# Fitting a nanobody around an arginine

An arginine on one helix of S-adenosylmethionine decarboxylase proenzyme, from Bacillaceae, offers a binder a positive charge, a hydrogen-bonding tip and a long hydrocarbon stem. Here a 117-residue nanobody is modelled against it. Every structure and every change in binding below comes from computer prediction, not measurement.

The target: MDTLGHHIVSDLWGCNVRKLINKTYLENELVSAAEKSGATVCGVFFHEFSPQGISGVVILAESHLSVHSFPEHGYASIDIYTCGRHVQPELAIQYLYSSLEAKYNNCRELVRGIKPENV

The starting nanobody: QVQLQESGGGLVQAGGSLRLSCAASGSLASLDFLGWYRQAPGKQRELVAVIVDGRTIFADSVKGRFTISRDNAKNTVYLQMDSLRPEDTAVYYCNAGNPEDLDYDYWGQGTQVTVSS

Predicted starting complex, target first:
Amino acid sequence: MDTLGHHIVSDLWGCNVRKLINKTYLENELVSAAEKSGATVCGVFFHEFSPQGISGVVILAESHLSVHSFPEHGYASIDIYTCGRHVQPELAIQYLYSSLEAKYNNCRELVRGIKPENV
Amino acid sequence: QVQLQESGGGLVQAGGSLRLSCAASGSLASLDFLGWYRQAPGKQRELVAVIVDGRTIFADSVKGRFTISRDNAKNTVYLQMDSLRPEDTAVYYCNAGNPEDLDYDYWGQGTQVTVSS
Repeated sequence: MDTLGHHIVSDLWGCNVRKLINKTYLENELVSAAEKSGATVCGVFFHEFSPQGISGVVILAESHLSVHSFPEHGYASIDIYTCGRHVQPELAIQYLYSSLEAKYNNCRELVRGIKPENV
Repeated sequence: QVQLQESGGGLVQAGGSLRLSCAASGSLASLDFLGWYRQAPGKQRELVAVIVDGRTIFADSVKGRFTISRDNAKNTVYLQMDSLRPEDTAVYYCNAGNPEDLDYDYWGQGTQVTVSS
């Protein structure tokens, strides 16, 4: 079934806290994850919160990849939405699971852009 | 190379206090991550408190009860634990990180803290 997009949401638990608090590291790793998935990176925006936590978005030609880090919980939430058939978003999640040294991963896939039946 | 040794653990009644010390064999001044983790039986090791780039991060379960500090002249990191609860019972580990390589950590061997009700 062809759809307009695939959206994977992932919860990464037990991550390396040193990595979760490092904005430059997270930015580099999300860009690398996007490229590993076959996506084309168009831009990035990352913000550090006080006293902790980072939110970041990588804009892709195929949509986006985002992160929210919760170092006090050893946790990161990852969103990747892609609309390109050449993109394998699961590879980005696998890359980040490994690079952040997560111990547990809870993933859900949402299929987006299924046309309503009667329209 | 840095070697870390914890001390100050022991048995304490609920509501009591302990101060943990972590002595380093090398300089702590060049490390970008200094902190404490703990591991209760049957559980994974979890963050307690860390100092990074002049900031402190505490686990929600200890915020307001624990304080972390460093003394570079003594090459020591301290964890002051107040208002202790039985759920704080764990082996406490000192941890320090290399500023140039995020994949390398230094760990102490741990000190037992037991909080009785």

Numbering runs sequentially along each chain, not by an antibody scheme. At the start, the nanobody's CDR1 and CDR3 loops surround that arginine, Arg18, and touch nearby Val17, Ile21 and Tyr25, while CDR2 reaches the target's Glu48, Gln52 and Glu72. Each mutant alters the incumbent, the best nanobody so far, and is compared with it.

## 1. Would Leu28→Ile/Phe33→Tyr/Gly97→Ala hurt how this binder sticks to the target?

No, it should help, and this mutant becomes the incumbent. In CDR3, Ala97 rests against the target's Arg18, which glycine only grazed. In CDR1, Tyr33 keeps phenylalanine's contact with Arg18 and Ile21 but loses Val17, while position 28 makes no lasting contact either way. The new methyl group may fill space beside the arginine, though this mutant cannot apportion credit.

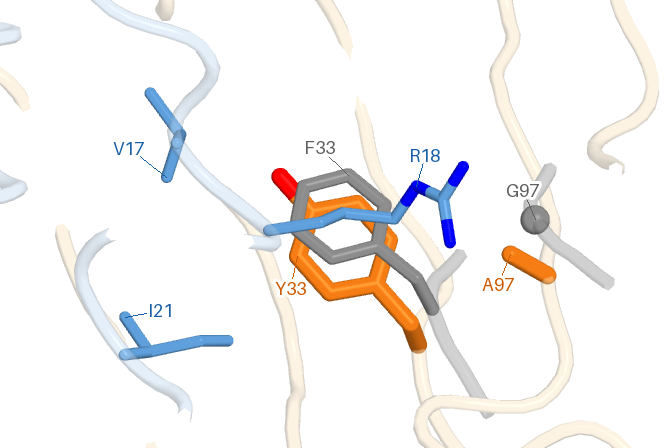
Phe33→Tyr and Gly97→Ala beside Val17, Arg18 and Ile21, with old side chains gray, new ones orange and target residues blue. The close-ups each come from a single predicted structure, whose polar contacts are dashed; only those that persist from model to model count as bonds in the text.

## 2. Is Pro99→Gln deleterious to binding of the target?

No, it is predicted to be advantageous, and it joins the incumbent. The CDR3 proline merely brushed the target's Asn22. Glutamine lies along Arg18 and hydrogen-bonds to both its side chain and its backbone, plausibly because an amide can donate as well as accept. The binder's Asn98 also gains a backbone bond to Arg18, and framework Tyr37 meets the target's Val17.

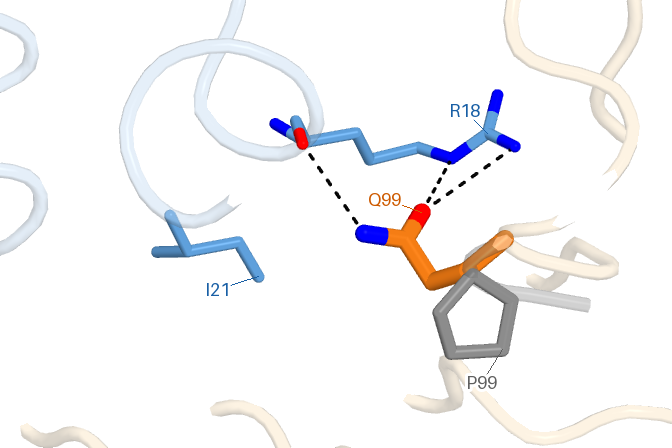
Pro99→Gln with the target's Arg18 and Ile21.

## 3. Is the Phe58→Tyr mutant a weaker or stronger partner for the target?

Apparently neither, in the prediction, so the incumbent stays. Either ring at this CDR2 position only skims the target's Glu72, and the added hydroxyl finds no partner on the target.

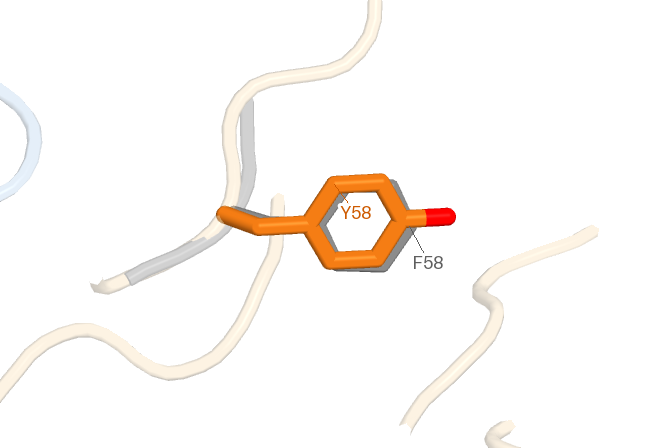
Phe58→Tyr, with no target residue near enough to draw.

## 4. Could Tyr33→Asn/Arg55→Tyr/Asp101→Pro give the binder a tighter hold on the target?

No, the predicted hold is far looser. The mutations remove the ring against the target's Arg18 and Ile21, take away CDR2's salt bridge to Glu48, and stiffen CDR3 where its backbone bonded to Arg18. The mutant cannot be placed reliably on the target, so its contacts are unknown and the blame is unassigned.

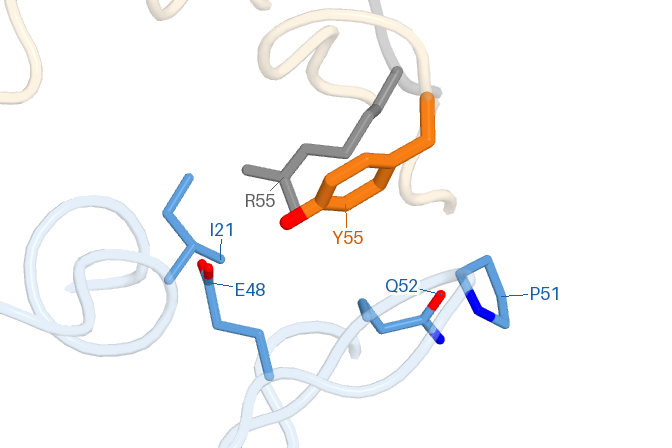
Arg55→Tyr near the target's Ile21, Glu48, Pro51 and Gln52.

## 5. What does Tyr33→Lys do to the strength of the complex?

It weakens the modelled complex greatly. Again no trustworthy arrangement emerges, this time from a single mutation. Tyrosine laid a broad face against the target's Arg18 and Ile21; lysine probably replaces it poorly, and would bring a positive charge close to the arginine's own.

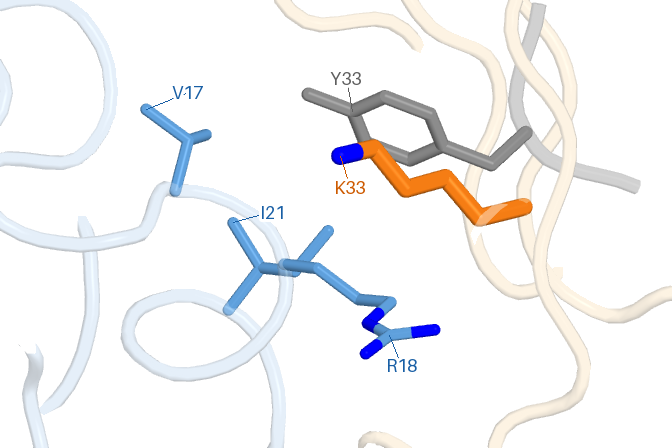
Tyr33→Lys beside the target's Val17, Arg18 and Ile21.

## 6. Would Leu102→Tyr hurt how this binder sticks to the target?

Yes, it's predicted to hurt badly. The CDR3 leucine nestles against the target's Arg18 and Tyr25. Tyrosine keeps those neighbors, reaches Lys19, and hydrogen-bonds to Asn22 and the Arg18 backbone. Elsewhere, however, the binder's Tyr37 leaves Val17 and its Tyr104 loses a backbone bond to Arg18. The larger ring may gain local contacts at the expense of the overall fit.

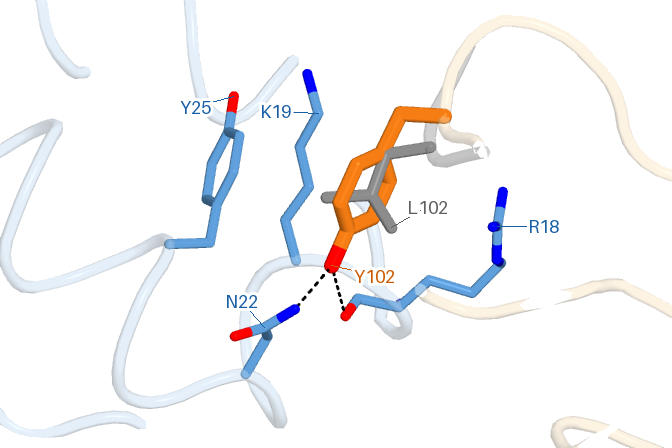
Leu102→Tyr among the target's Arg18, Lys19, Asn22 and Tyr25.

## 7. Is Ala97→Gly deleterious to binding of the target?

Yes, the prediction has it deleterious. Without the methyl group, position 97 scarcely reaches the target's Arg18, and the binder's Asp101 loses its backbone bond there. A new salt bridge from the binder's Asp105 to Arg18 does not compensate. This reversal isolates alanine's value, which probably lies in snug packing or a steadier loop.

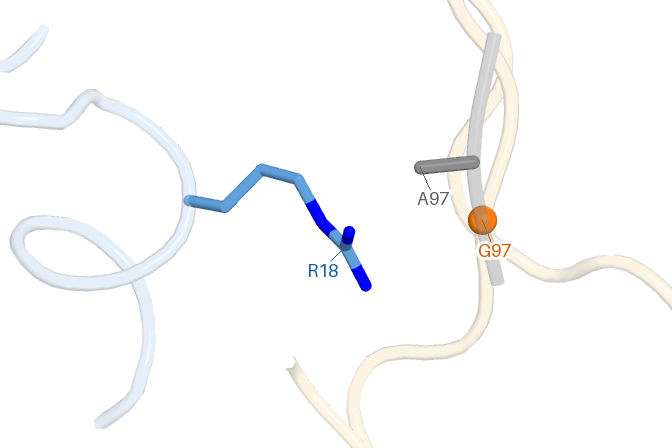
Ala97→Gly next to the target's Arg18.

## 8. Is the Ala59→Val/Asp101→Thr/Asp105→Glu mutant a weaker or stronger partner for the target?

Much weaker, the model suggests. Position 59 in CDR2 stays at the fringe of the target's Glu72. In CDR3, Glu105 forms a salt bridge with Arg18, which the aspartate hardly reached, but Thr101 and Tyr104 no longer bond to that arginine through their backbones, although Leu102 now does. The loop seems to have shifted, and no one mutation can be singled out.

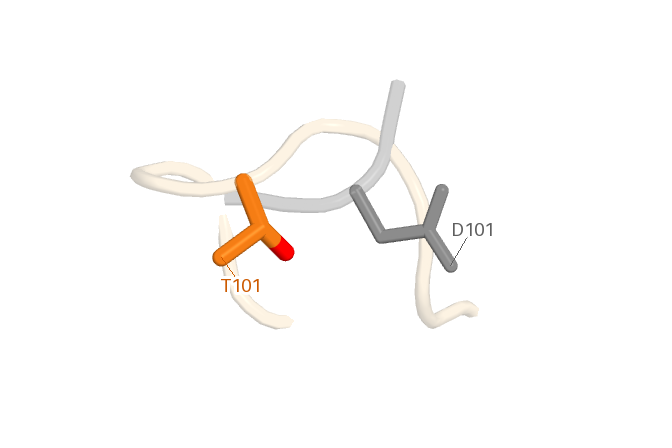
Asp101→Thr, with no target residue within drawing range.

## 9. Could Ile57→Asn/Asp101→Trp/Leu102→Val give the binder a tighter hold on the target?

No, a far looser hold is expected, and the model finds no convincing way to seat this mutant. Ile57 in CDR2 had leaned on the target's Gln52 and Glu72, Asp101 had bonded to Arg18, and Leu102 had touched Arg18 and Tyr25. Lost hydrophobic surface or a bulky tryptophan in the loop could each be responsible.

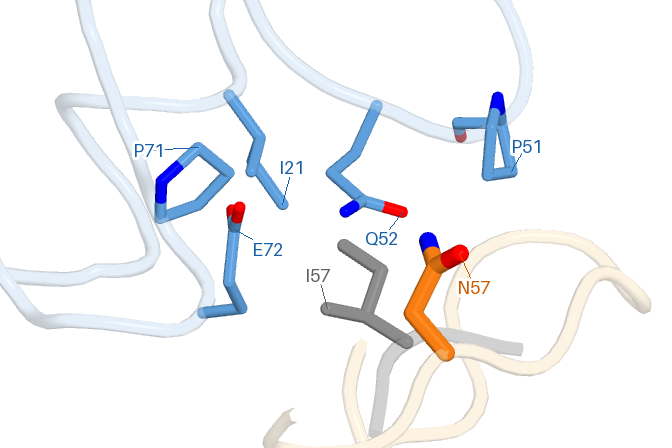
Ile57→Asn laid onto the earlier design's pose, near the target's Ile21, Pro51, Gln52, Pro71 and Glu72.

## 10. What does Tyr104→Pro do to the strength of the complex?

It weakens the predicted complex. This CDR3 tyrosine hydrogen-bonded to the target's Arg18 through its backbone, whereas proline makes only glancing contact. Proline's ring restricts backbone angles and may pull the chain out of bonding position.

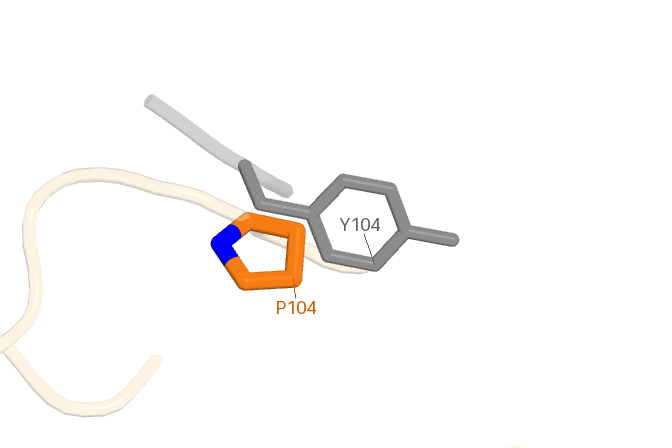
Tyr104→Pro, with no target residue close enough to show.

## 11. Would Gln99→Met hurt how this binder sticks to the target?

Yes, it is expected to hurt. Methionine lies against the target's Arg18 and Ile21 but cannot reproduce glutamine's hydrogen bonds, and the binder's Asn98 and Tyr104 lose their backbone bonds to Arg18 too. The binder's Asp105 gains a salt bridge there, to no net benefit. The polar amide seems to matter more than extra greasy contact.

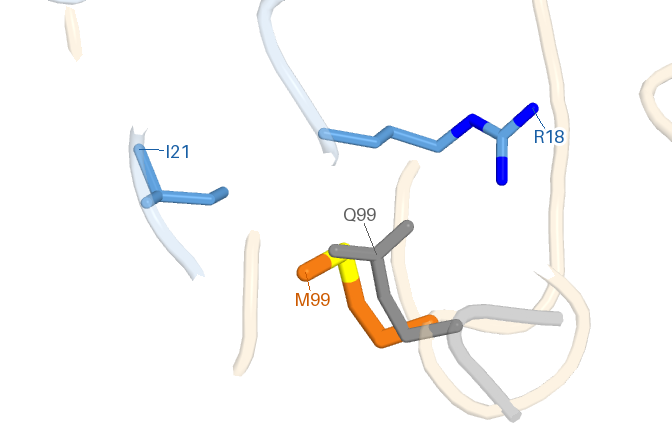
Gln99→Met with the target's Arg18 and Ile21.

## 12. Is Tyr33→Val deleterious to binding of the target?

Yes, severely so in the model. Valine still touches the target's Arg18 but loses Ile21, and the binder's Gln99 no longer rests along the arginine. Together with the lysine result, this suggests that position 33 needs a broad side chain able to span Arg18 and Ile21.

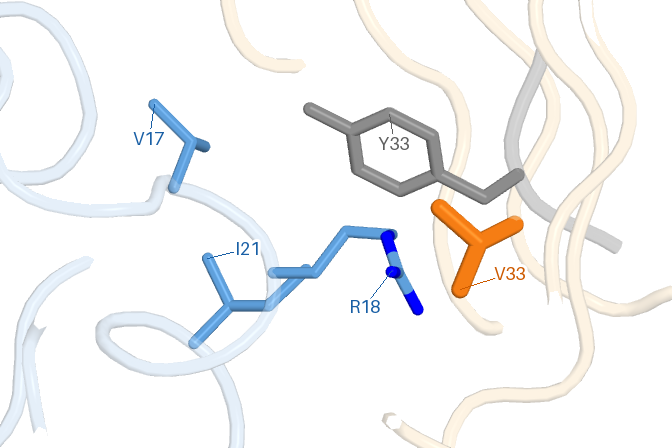
Tyr33→Val beside the target's Val17, Arg18 and Ile21.

## 13. Is the Tyr104→Val mutant a weaker or stronger partner for the target?

Neither, by the computed result, and the incumbent stays. Valine preserves the backbone bond to the target's Arg18, though the binder's Tyr37 slips off Val17. Set beside proline, it implies that backbone geometry counts here and the aromatic ring is dispensable.

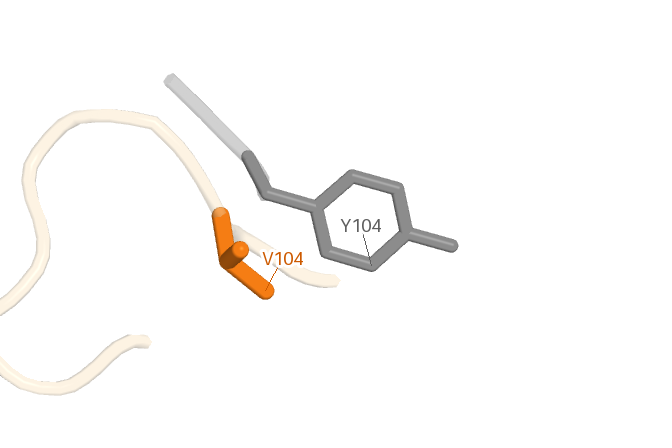
Tyr104→Val, with no target residue near enough to appear.

## 14. Could Tyr33→Phe/Phe58→Lys/Leu102→Phe give the binder a tighter hold on the target?

No, the modelled hold is much looser. Phe33 adds the target's Val17 to its contacts, Lys58 stays marginal to Glu72, and Phe102 spreads onto Lys19 and Asn22. Meanwhile framework Tyr37 and Leu47 both leave Val17, and the binder's Tyr104 loses its bond to Arg18. The resemblance to Leu102→Tyr makes the ring at 102 a suspect, without proving it.

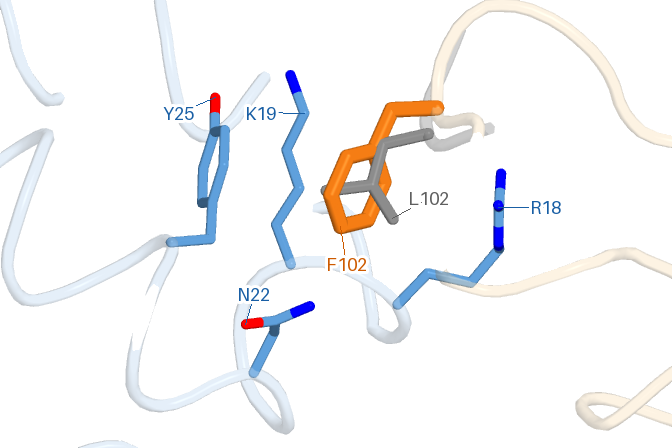
Leu102→Phe among the target's Arg18, Lys19, Asn22 and Tyr25.

## 15. What does Asp101→Ser do to the strength of the complex?

Nothing notable is predicted, so the incumbent keeps aspartate. Serine makes the same backbone hydrogen bond to the target's Arg18. The negative charge therefore looks unnecessary, even near an arginine.

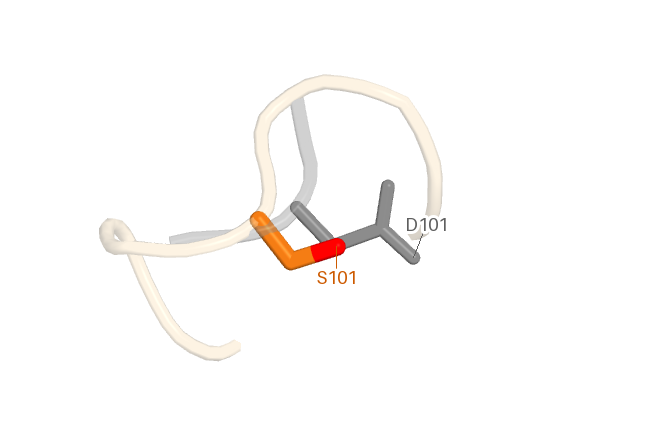
Asp101→Ser, with no target residue in range to draw.

## 16. Would Leu102→Asp hurt how this binder sticks to the target?

Yes, the predicted damage is large. Aspartate forms a salt bridge with the target's Arg18, as does the binder's Asp105. But leucine's packing against Arg18 and Tyr25 disappears, along with Gln99's hydrogen bonds to the arginine. Charge pairing appears to be a poor substitute for a well-fitted hydrophobic side chain here.

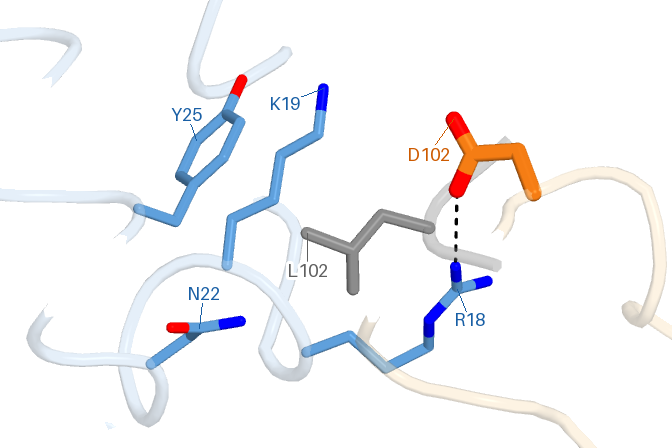
Leu102→Asp among the target's Arg18, Lys19, Asn22 and Tyr25.

## 17. Is Tyr33→Asp/Gln99→Tyr/Tyr104→Glu deleterious to binding of the target?

Yes, it is computed to be highly deleterious. Asp33 offers the target's Arg18 a backbone bond in place of the ring's packing, while Tyr99 and Glu104 make no lasting contact. The binder's Asn98 and Asp101 also release Arg18, and its Arg55 and Ile57 meet Ile21. The interface seems to rearrange, with neither new acid forming a salt bridge.

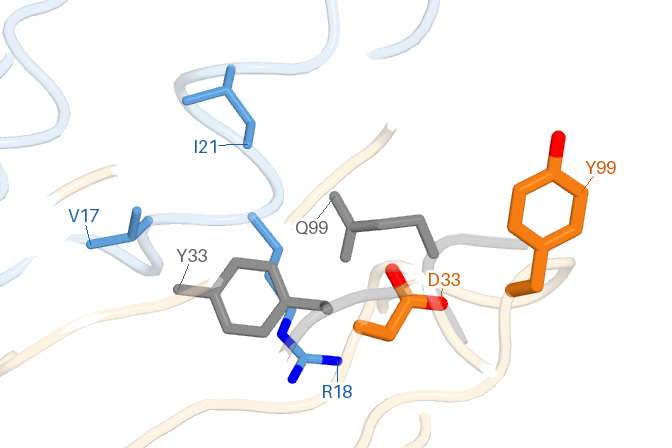
Tyr33→Asp and Gln99→Tyr near the target's Val17, Arg18 and Ile21.

## 18. Is the Leu31→Phe/Asp53→Ser/Gln99→Met mutant a weaker or stronger partner for the target?

Weaker, the prediction indicates. Positions 31 in CDR1 and 53 in CDR2 have no steady hold on the target before or after. Met99 again trades hydrogen bonds with Arg18 for contact with Ile21. The result resembles Gln99→Met alone, so that mutation is probably enough to explain it.

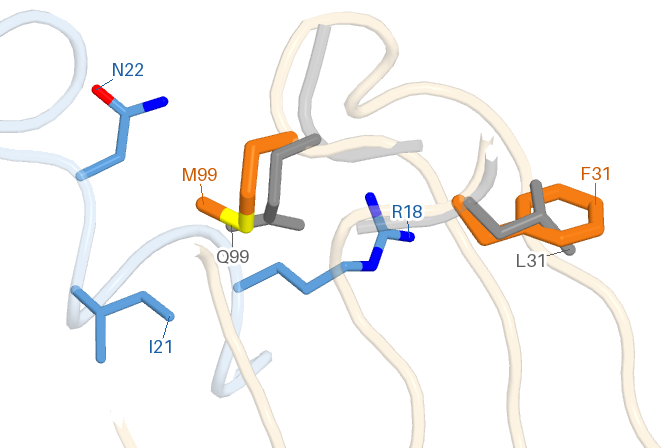
Gln99→Met and Leu31→Phe with the target's Arg18, Ile21 and Asn22.

## 19. Could Tyr33→Phe/Ala97→Gly/Gln99→Pro give the binder a tighter hold on the target?

No, a far looser one is predicted. Phe33 regains the target's Val17, but Gly97 hardly reaches Arg18, and Pro99 gives up the arginine for Ile21 and a backbone bond to Asn22. This is the starting nanobody plus Ile28, suggesting that Ile28 alone offers little.

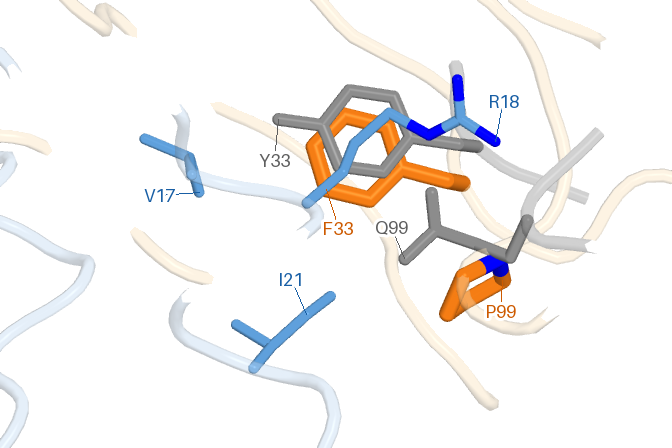
Tyr33→Phe and Gln99→Pro beside the target's Val17, Arg18 and Ile21.

## What this target wants from a binder

The best design is mutant 2, carrying Leu28→Ile/Phe33→Tyr/Gly97→Ala/Pro99→Gln. It is predicted to bind far better than the start, with moderate confidence in the modelled interface.

Its sequence: QVQLQESGGGLVQAGGSLRLSCAASGSIASLDYLGWYRQAPGKQRELVAVIVDGRTIFADSVKGRFTISRDNAKNTVYLQMDSLRPEDTAVYYCNAANQEDLDYDYWGQGTQVTVSS

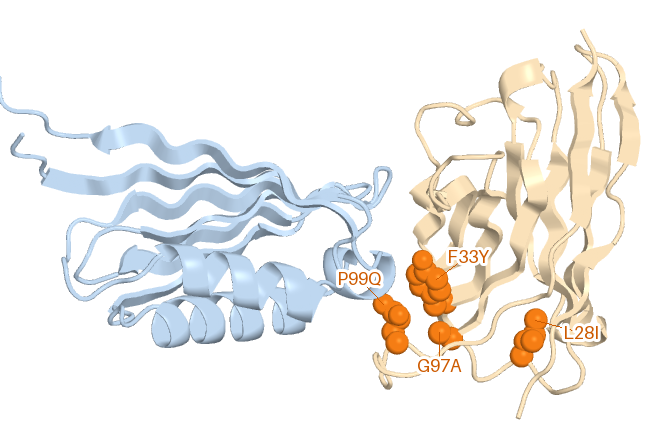
The whole final complex, target pale blue and binder pale orange, with side chains that differ from the start as orange spheres.

The predictions favor a close-fitting enclosure for the target's Arg18. On the binder, that means alanine at 97, a hydrogen-bonding glutamine at 99, leucine at 102 against Arg18 and Tyr25, and an aromatic ring at 33 spanning Arg18 and Ile21. Tyrosine's advantage over phenylalanine there is never isolated. Positions 98, 101 and 104 contribute backbone hydrogen bonds, with serine tolerated at 101 and valine at 104.

Around this core, the binder's Tyr37 and Leu47 cover Val17, Arg55 pairs with Glu48, and Ile57 meets Gln52 and Glu72, though none is tested alone.

The predictions disfavor lysine or valine at 33, glycine at 97, methionine or proline at 99, a ring or an acid at 102, and proline at 104. Every mutant that adds a salt bridge to Arg18 fares worse, so they favor preserving the packing and hydrogen bonds around this arginine over chasing its charge.